# Shaping a nanobody against an MH1 domain

The starting design was a 119-residue nanobody set against an MH1 domain-containing protein. Every structure and binding outcome here was predicted from a modeled interface, not measured.

Target: LRNMSSILPFTPPVVKRLLGWKKSQNGQEEKWCEKAVKSLVKKLKKTGQLDELEKAITTQNCNTKCVTIPRSLDGRLQVSHRKGLPHVIYCRLWRWPDLHSHHELRAIETCEYAFNLKKDEVCVNPYHYQRVETHSVHNKLLQKHTLYCSIFKLGFRVCALIRL

Starting nanobody: EVQLLESGGGLVQPGGSLRLSCAASGRTFSDYIMAWFRQAPGKERELVSEIDPRGNTDYADSVKGRFTISRDNSKNTLYLQMNSLKPEDTAVYYCNANNPFPPDGGDYWGQGTLVTVSS

Folding the sequences together gives this model.
Amino acid sequence: LRNMSSILPFTPPVVKRLLGWKKSQNGQEEKWCEKAVKSLVKKLKKTGQLDELEKAITTQNCNTKCVTIPRSLDGRLQVSHRKGLPHVIYCRLWRWPDLHSHHELRAIETCEYAFNLKKDEVCVNPYHYQRVETHSVHNKLLQKHTLYCSIFKLGFRVCALIRL
Amino acid sequence: EVQLLESGGGLVQPGGSLRLSCAASGRTFSDYIMAWFRQAPGKERELVSEIDPRGNTDYADSVKGRFTISRDNSKNTLYLQMNSLKPEDTAVYYCNANNPFPPDGGDYWGQGTLVTVSS
Repeated sequence: LRNMSSILPFTPPVVKRLLGWKKSQNGQEEKWCEKAVKSLVKKLKKTGQLDELEKAITTQNCNTKCVTIPRSLDGRLQVSHRKGLPHVIYCRLWRWPDLHSHHELRAIETCEYAFNLKKDEVCVNPYHYQRVETHSVHNKLLQKHTLYCSIFKLGFRVCALIRL
Repeated sequence: EVQLLESGGGLVQPGGSLRLSCAASGRTFSDYIMAWFRQAPGKERELVSEIDPRGNTDYADSVKGRFTISRDNSKNTLYLQMNSLKPEDTAVYYCNANNPFPPDGGDYWGQGTLVTVSS
């Protein structure tokens, strides 16, 4: 029998902590999520931004700095064999597992590297984005109510004051 | 076997119209972001338009007001209505279906259809 400790991949402690905060629900592929977090951690160690990401996620606080990665030509980030918009990937991972596209996200006004600004870097701080409804006039009223409920459920007092 | 097959390309005079179609087979793409990209000779491929599962759309600035993307999930088909065509719109147009998320994630491309706008 092979030694299990010599076969199993080592997961750095910071990656384990960040994965512990994921909002994954019904059996999403754990290995792909691990690769997405590992990829981000590797990039942010090089730029000294990893502590800020962990602060944002653990405090759930939008009054944190931008956490940025280089923007690709088409704006997409490849993780393993899949491509997606980086802010959508990490917002889905840590905030909204049922997030479908960037049309459901709006950056807070203080985010200097928001995806829609098309700078050479893109902010992937999940607390620099808020979830919005985009389909109808009726959705504007529901969106306001949804934001209020999120404030009371999640305690995002600072973000709510900025939006209200 | 998953396939995206574009059709509707051809030669058209400036100011004319074309409608591109992309028929998808081998799986349903209702949860995918569908997109049209184009690549002119000697240029990098660029996004023309995209439409998400809920029907929200984006357009490149160069085509806004002239092109309309739509999808029919019951037919697993993507469309691009191209009006007021210009010589600058000449390119191979590619259909793309993208969903990065498990379990049914993927990034699929068609082989392209040529659009030539020439006086």

Numbering is sequential along each chain, with no antibody scheme applied.

The nanobody sat mainly on two loops. In CDR3, F101 lay among the target's W32, V88, I89 and R92, flanked by the binder's P100 and P102, while N96, N98 and D107 gathered around target R76. In CDR2, E50, D52 and D58 hydrogen-bonded to the target stretch from S101 to H103. Each mutant was compared with the best design so far, called the reference.

## The CDR3 tip and the CDR2 edge

The first mutant combined N96W and F101E. Binder N96 had hydrogen-bonded to target R76, and F101 had rested against W32, V88, I89 and R92. When modeled, the pair appeared to impair binding severely, and it was set aside. No reliable bound arrangement emerged. A carboxylate probably suited the largely hydrophobic patch poorly, but the bulky tryptophan could also have been responsible.

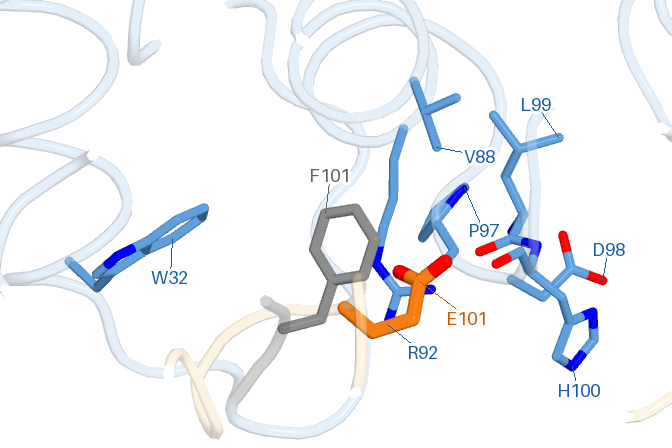
F101E laid onto the earlier design's pose, with the old side chain gray, the new one orange, and target residues including W32, V88 and R92 blue. In every panel, a dashed line is a polar contact in that particular model; the text goes by what most predictions agree on, which may be fewer bonds.

P53R changed a CDR2 proline that had no consistent contact with the target. Predicted affinity rose relative to the reference, and the mutation was kept. The arginine lay against target H100 and hydrogen-bonded to it, although binder D52 stopped packing against H103. The longer side chain seemed to reach a partner that proline could not.

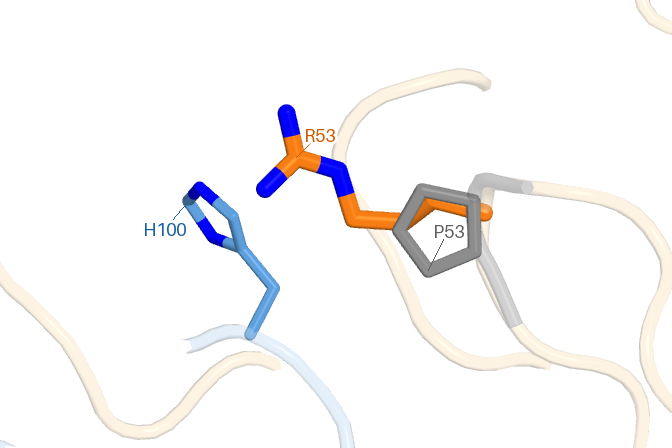
P53R beside target H100.

P100A removed the CDR3 proline ring that rested on target G84. Introduced into the reference, it produced a large loss in predicted binding and was dropped. The model could not place this mutant with confidence. Because proline restricts the backbone, it may have held the loop in a shape that presented binder F101 to the target.

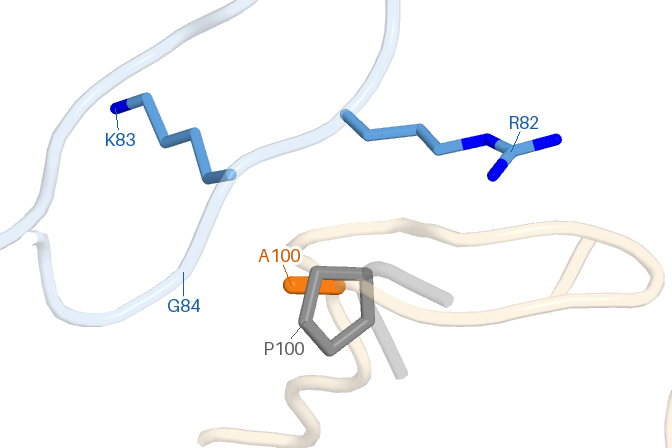
P100A with target R82, K83 and G84.

The next mutant paired D58S with P100F, altering both the aspartate that hydrogen-bonded to target H102 and H103 and the proline over G84. In the model, this appeared to weaken binding greatly, so the reference stood. The binding position was again uncertain. Lost hydrogen bonds, a looser CDR3 or crowding by the new ring could each have contributed.

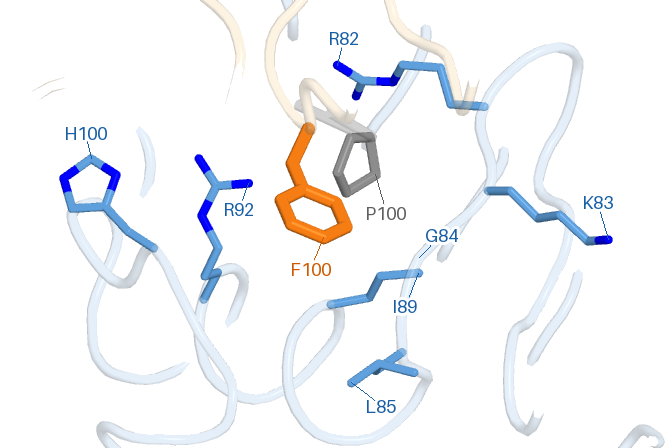
P100F among target residues including K83, G84, I89 and R92.

## Contacts across all three CDRs

R54Y replaced a CDR2 arginine that, in the reference, formed a salt bridge with target E104. For this mutant, computed affinity rose, and Y54 was carried forward with R53. The tyrosine settled against target S101, E104 and T134. A broad, rigid ring apparently served this surface better than a flexible, charged chain.

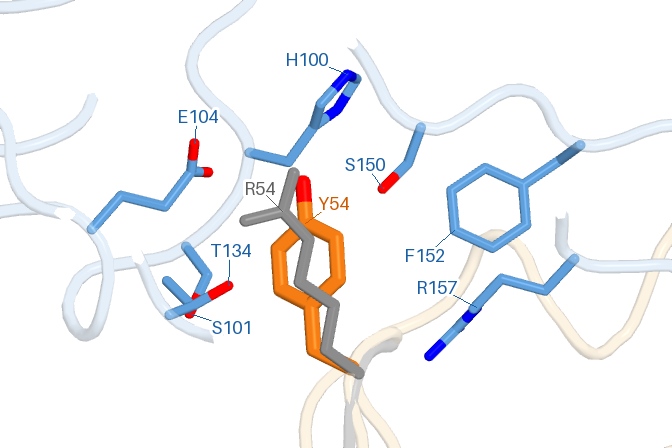
R54Y near target S101, E104 and T134, with the old binder laid onto the new pose.

F101Y added a hydroxyl to the binder ring lodged among target W32, V88, I89 and R92. In the reference, it produced a steep loss in predicted binding and was not kept. The tyrosine retained V88 and R92 and reached H100, but left W32 and I89. Binder P100 also lost a backbone hydrogen bond to target R82. The hydroxyl, costly to bury without a partner, probably displaced the ring.

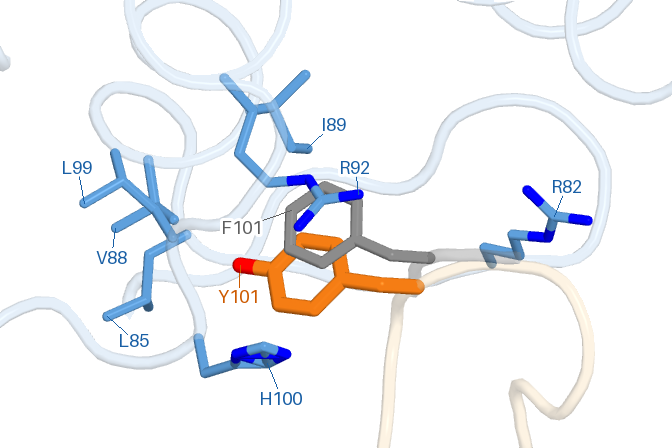
F101Y with target residues including V88, I89, R92 and H100.

I33T altered a CDR1 isoleucine that only grazed target H100. Once modeled, it appeared to enhance binding, and this mutant became the reference. The threonine made no lasting contact with the target, so the contacts did not explain the gain.

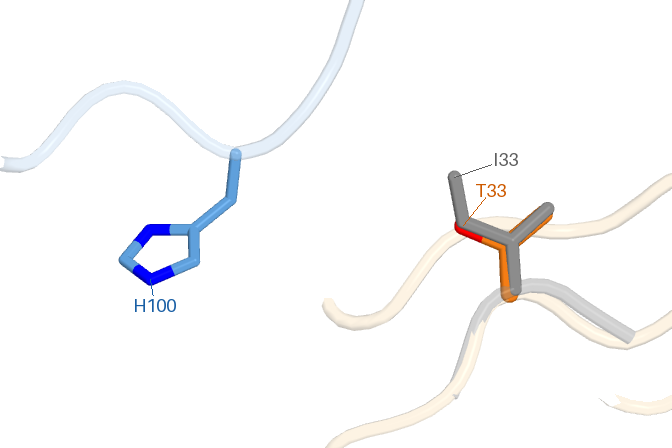
I33T and target H100.

Y54K put lysine in place of the binder tyrosine, which now lay against target S101 and E104. Predicted affinity fell relative to the reference, and tyrosine stayed. The lysine merely brushed target T134. A positive charge near E104 might have looked attractive, but no salt bridge formed to offset the lost ring packing.

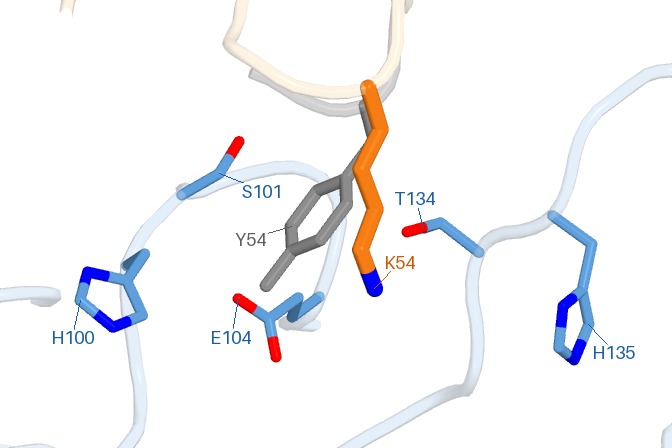
Y54K near target S101, E104 and T134.

Y54R exchanged the same ring over target S101 and E104 for the original arginine. Returned to the reference, arginine produced a loss in computed binding and was rejected. It made only glancing contact with T134, and its earlier salt bridge did not reappear. Together, the mutants at position 54 suggested that packing mattered more there than charge.

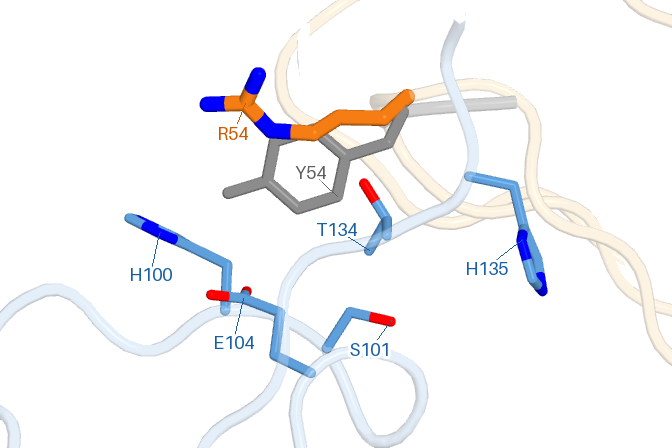
Y54R near target S101, E104 and T134.

F101Y was then tried with T33 present, the phenylalanine still contacting target W32, V88, I89 and R92. The modeled mutation appeared to impair binding, and F101 remained. Y101 packed against V88 and R92 and made a backbone hydrogen bond to target R82, but again gave up W32 and I89. That shared loss was the likeliest reason for both results.

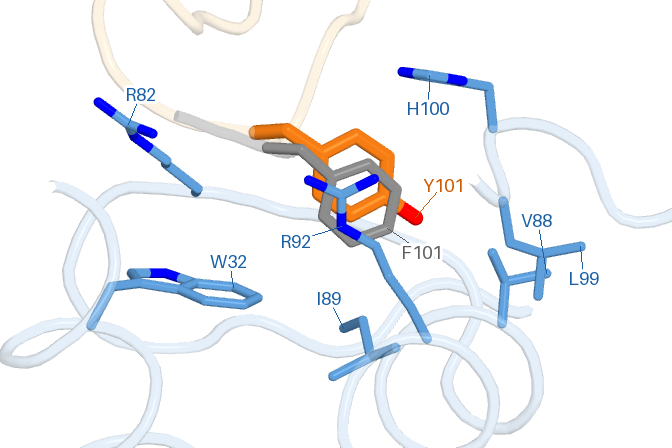
F101Y with target residues including W32, R82, V88 and I89.

## The polar face of CDR2 and the prolines of CDR3

D52S and D58N together neutralized two binder aspartates. D52 had touched and hydrogen-bonded to target S101, while D58 had bonded to H102 and H103. Predicted affinity for this mutant fell sharply, and neither mutation was retained. The model found no dependable placement. Serine and asparagine can still form hydrogen bonds, so the site may have needed a charged acceptor, though the two effects could not be separated.

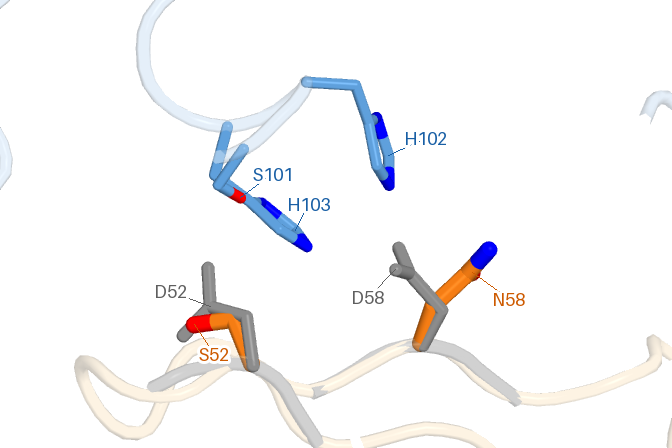
D52S and D58N laid onto the earlier design's pose, with target S101, H102 and H103.

N56R and P102Q changed one residue in each main loop. Binder N56 had leaned on target H103, and P102 on E29, W32 and R82. Introduced into the reference, they produced a loss in predicted binding and were discarded. R56 kept the H103 contact, but Q102 only skimmed R82. Binder D52 gained packing against H103, while Y54 came away from S101 and E104. Thinner packing in either loop could have accounted for the decline.

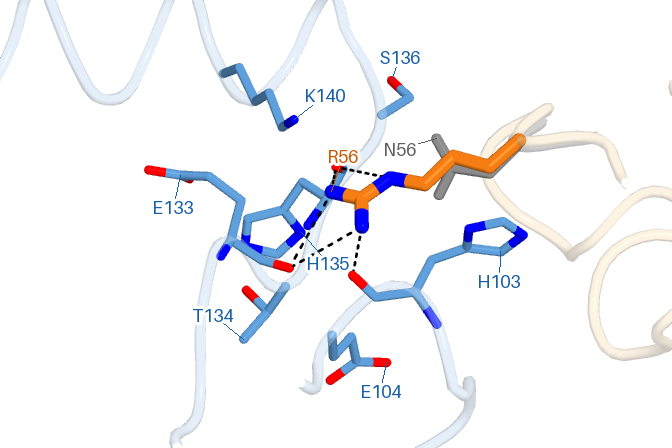
N56R among target residues including H103, E104 and T134.

P100E placed an acid where the binder's proline lay against target K83 and G84, its backbone hydrogen-bonded to R82. As modeled, it appeared to impair binding heavily, so proline stayed. Yet the glutamate preserved those contacts and added a salt bridge to target R92. Binder E50 also gained a salt bridge to R76, and F101 reached H100.

The losses lay in CDR2, where D52 and Y54 no longer packed against target S101, nor R53 against H100. As with alanine, removing the proline may have altered how the nanobody was seated, at a cost that new salt bridges did not repay.

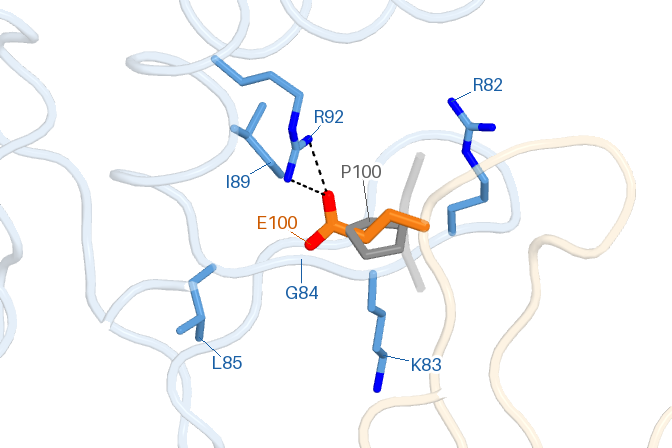
P100E with target residues including R82, K83, G84 and R92.

N56Y was combined with P103R. Binder N56 had rested on target H103, while P103 had lightly touched Q28 and R82. Computed affinity fell for this mutant, leaving the reference unchanged. Y56 still met H103, but R103 found no stable partner. Binder F101 and P102 both lost target W32, and P102 also lost R82. P103 may have supported its neighbors by shaping the loop, although neither mutation was tested alone.

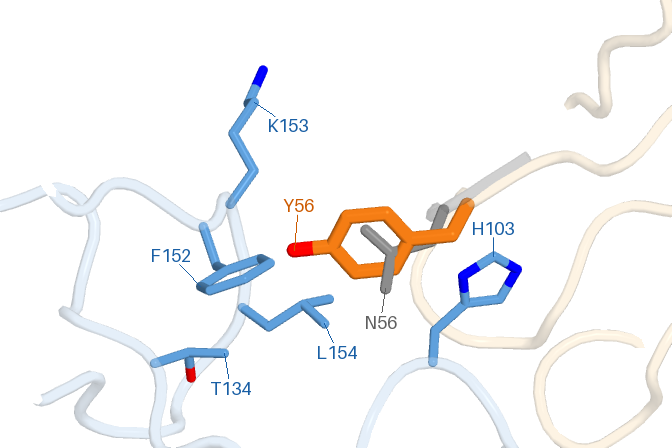
N56Y near target residues including H103, T134 and F152.

P102G and G105A both fell within CDR3. Binder P102 had packed against target E29, W32 and R82, whereas G105 had scarcely reached R82. Added to the reference, the pair produced a gain in predicted binding and was kept. G102 made a backbone hydrogen bond to E29 and A105 packed against R82, while binder P100 lost its contact with K83. Glycine may have let the backbone turn toward E29 as alanine supplied a methyl group for packing, but the gain could be assigned only to the pair.

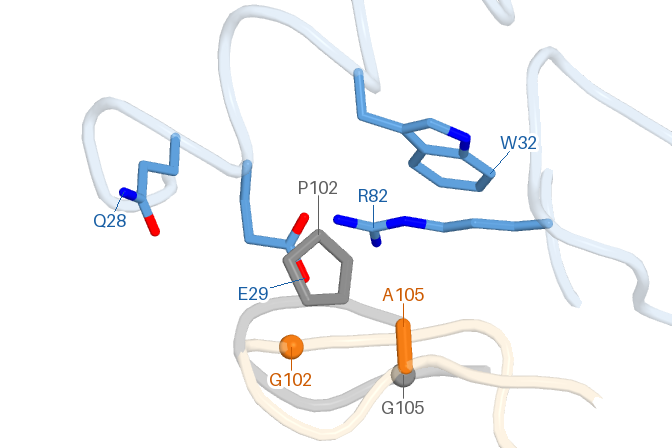
P102G and G105A with target Q28, E29, W32 and R82.

## The whole interface

The best design overall carried I33T, P53R, R54Y, P102G and G105A. It was predicted to bind far better than the starting nanobody, with a confidently modeled interface.

Final nanobody: EVQLLESGGGLVQPGGSLRLSCAASGRTFSDYTMAWFRQAPGKERELVSEIDRYGNTDYADSVKGRFTISRDNSKNTLYLQMNSLKPEDTAVYYCNANNPFGPDAGDYWGQGTLVTVSS

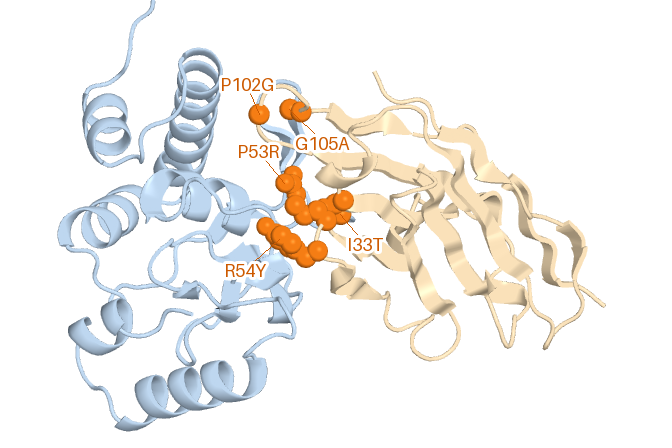
The final complex, with the target pale blue, the binder pale orange, and side chains that differ from the start as orange spheres.

In CDR3, the predictions favored phenylalanine at 101 against target W32, V88, I89 and R92, preceded by proline at 100. They also favored glycine at 102 together with alanine at 105, facing target E29 and R82. Binder N96, N98 and D107 continued to surround target R76 with polar and acidic groups, though none was tested alone.

In CDR2, they favored arginine at 53 to reach target H100, tyrosine at 54 to cover S101 and E104, and aspartates at 52 and 58 to hydrogen-bond with S101, H102 and H103. In CDR1, threonine was preferred to isoleucine at 33 for no evident contact reason.

The changes to avoid, by these predictions, were a polar group on the ring at 101, replacement of P100, a flexible cation at 54, and neutralizing both CDR2 aspartates. Larger residues at 56 fared worse too, but were tried only alongside CDR3 proline mutations. Overall, the modeled target favored a binder that kept its phenylalanine seated and CDR2 closely packed over one that traded that fit for extra salt bridges.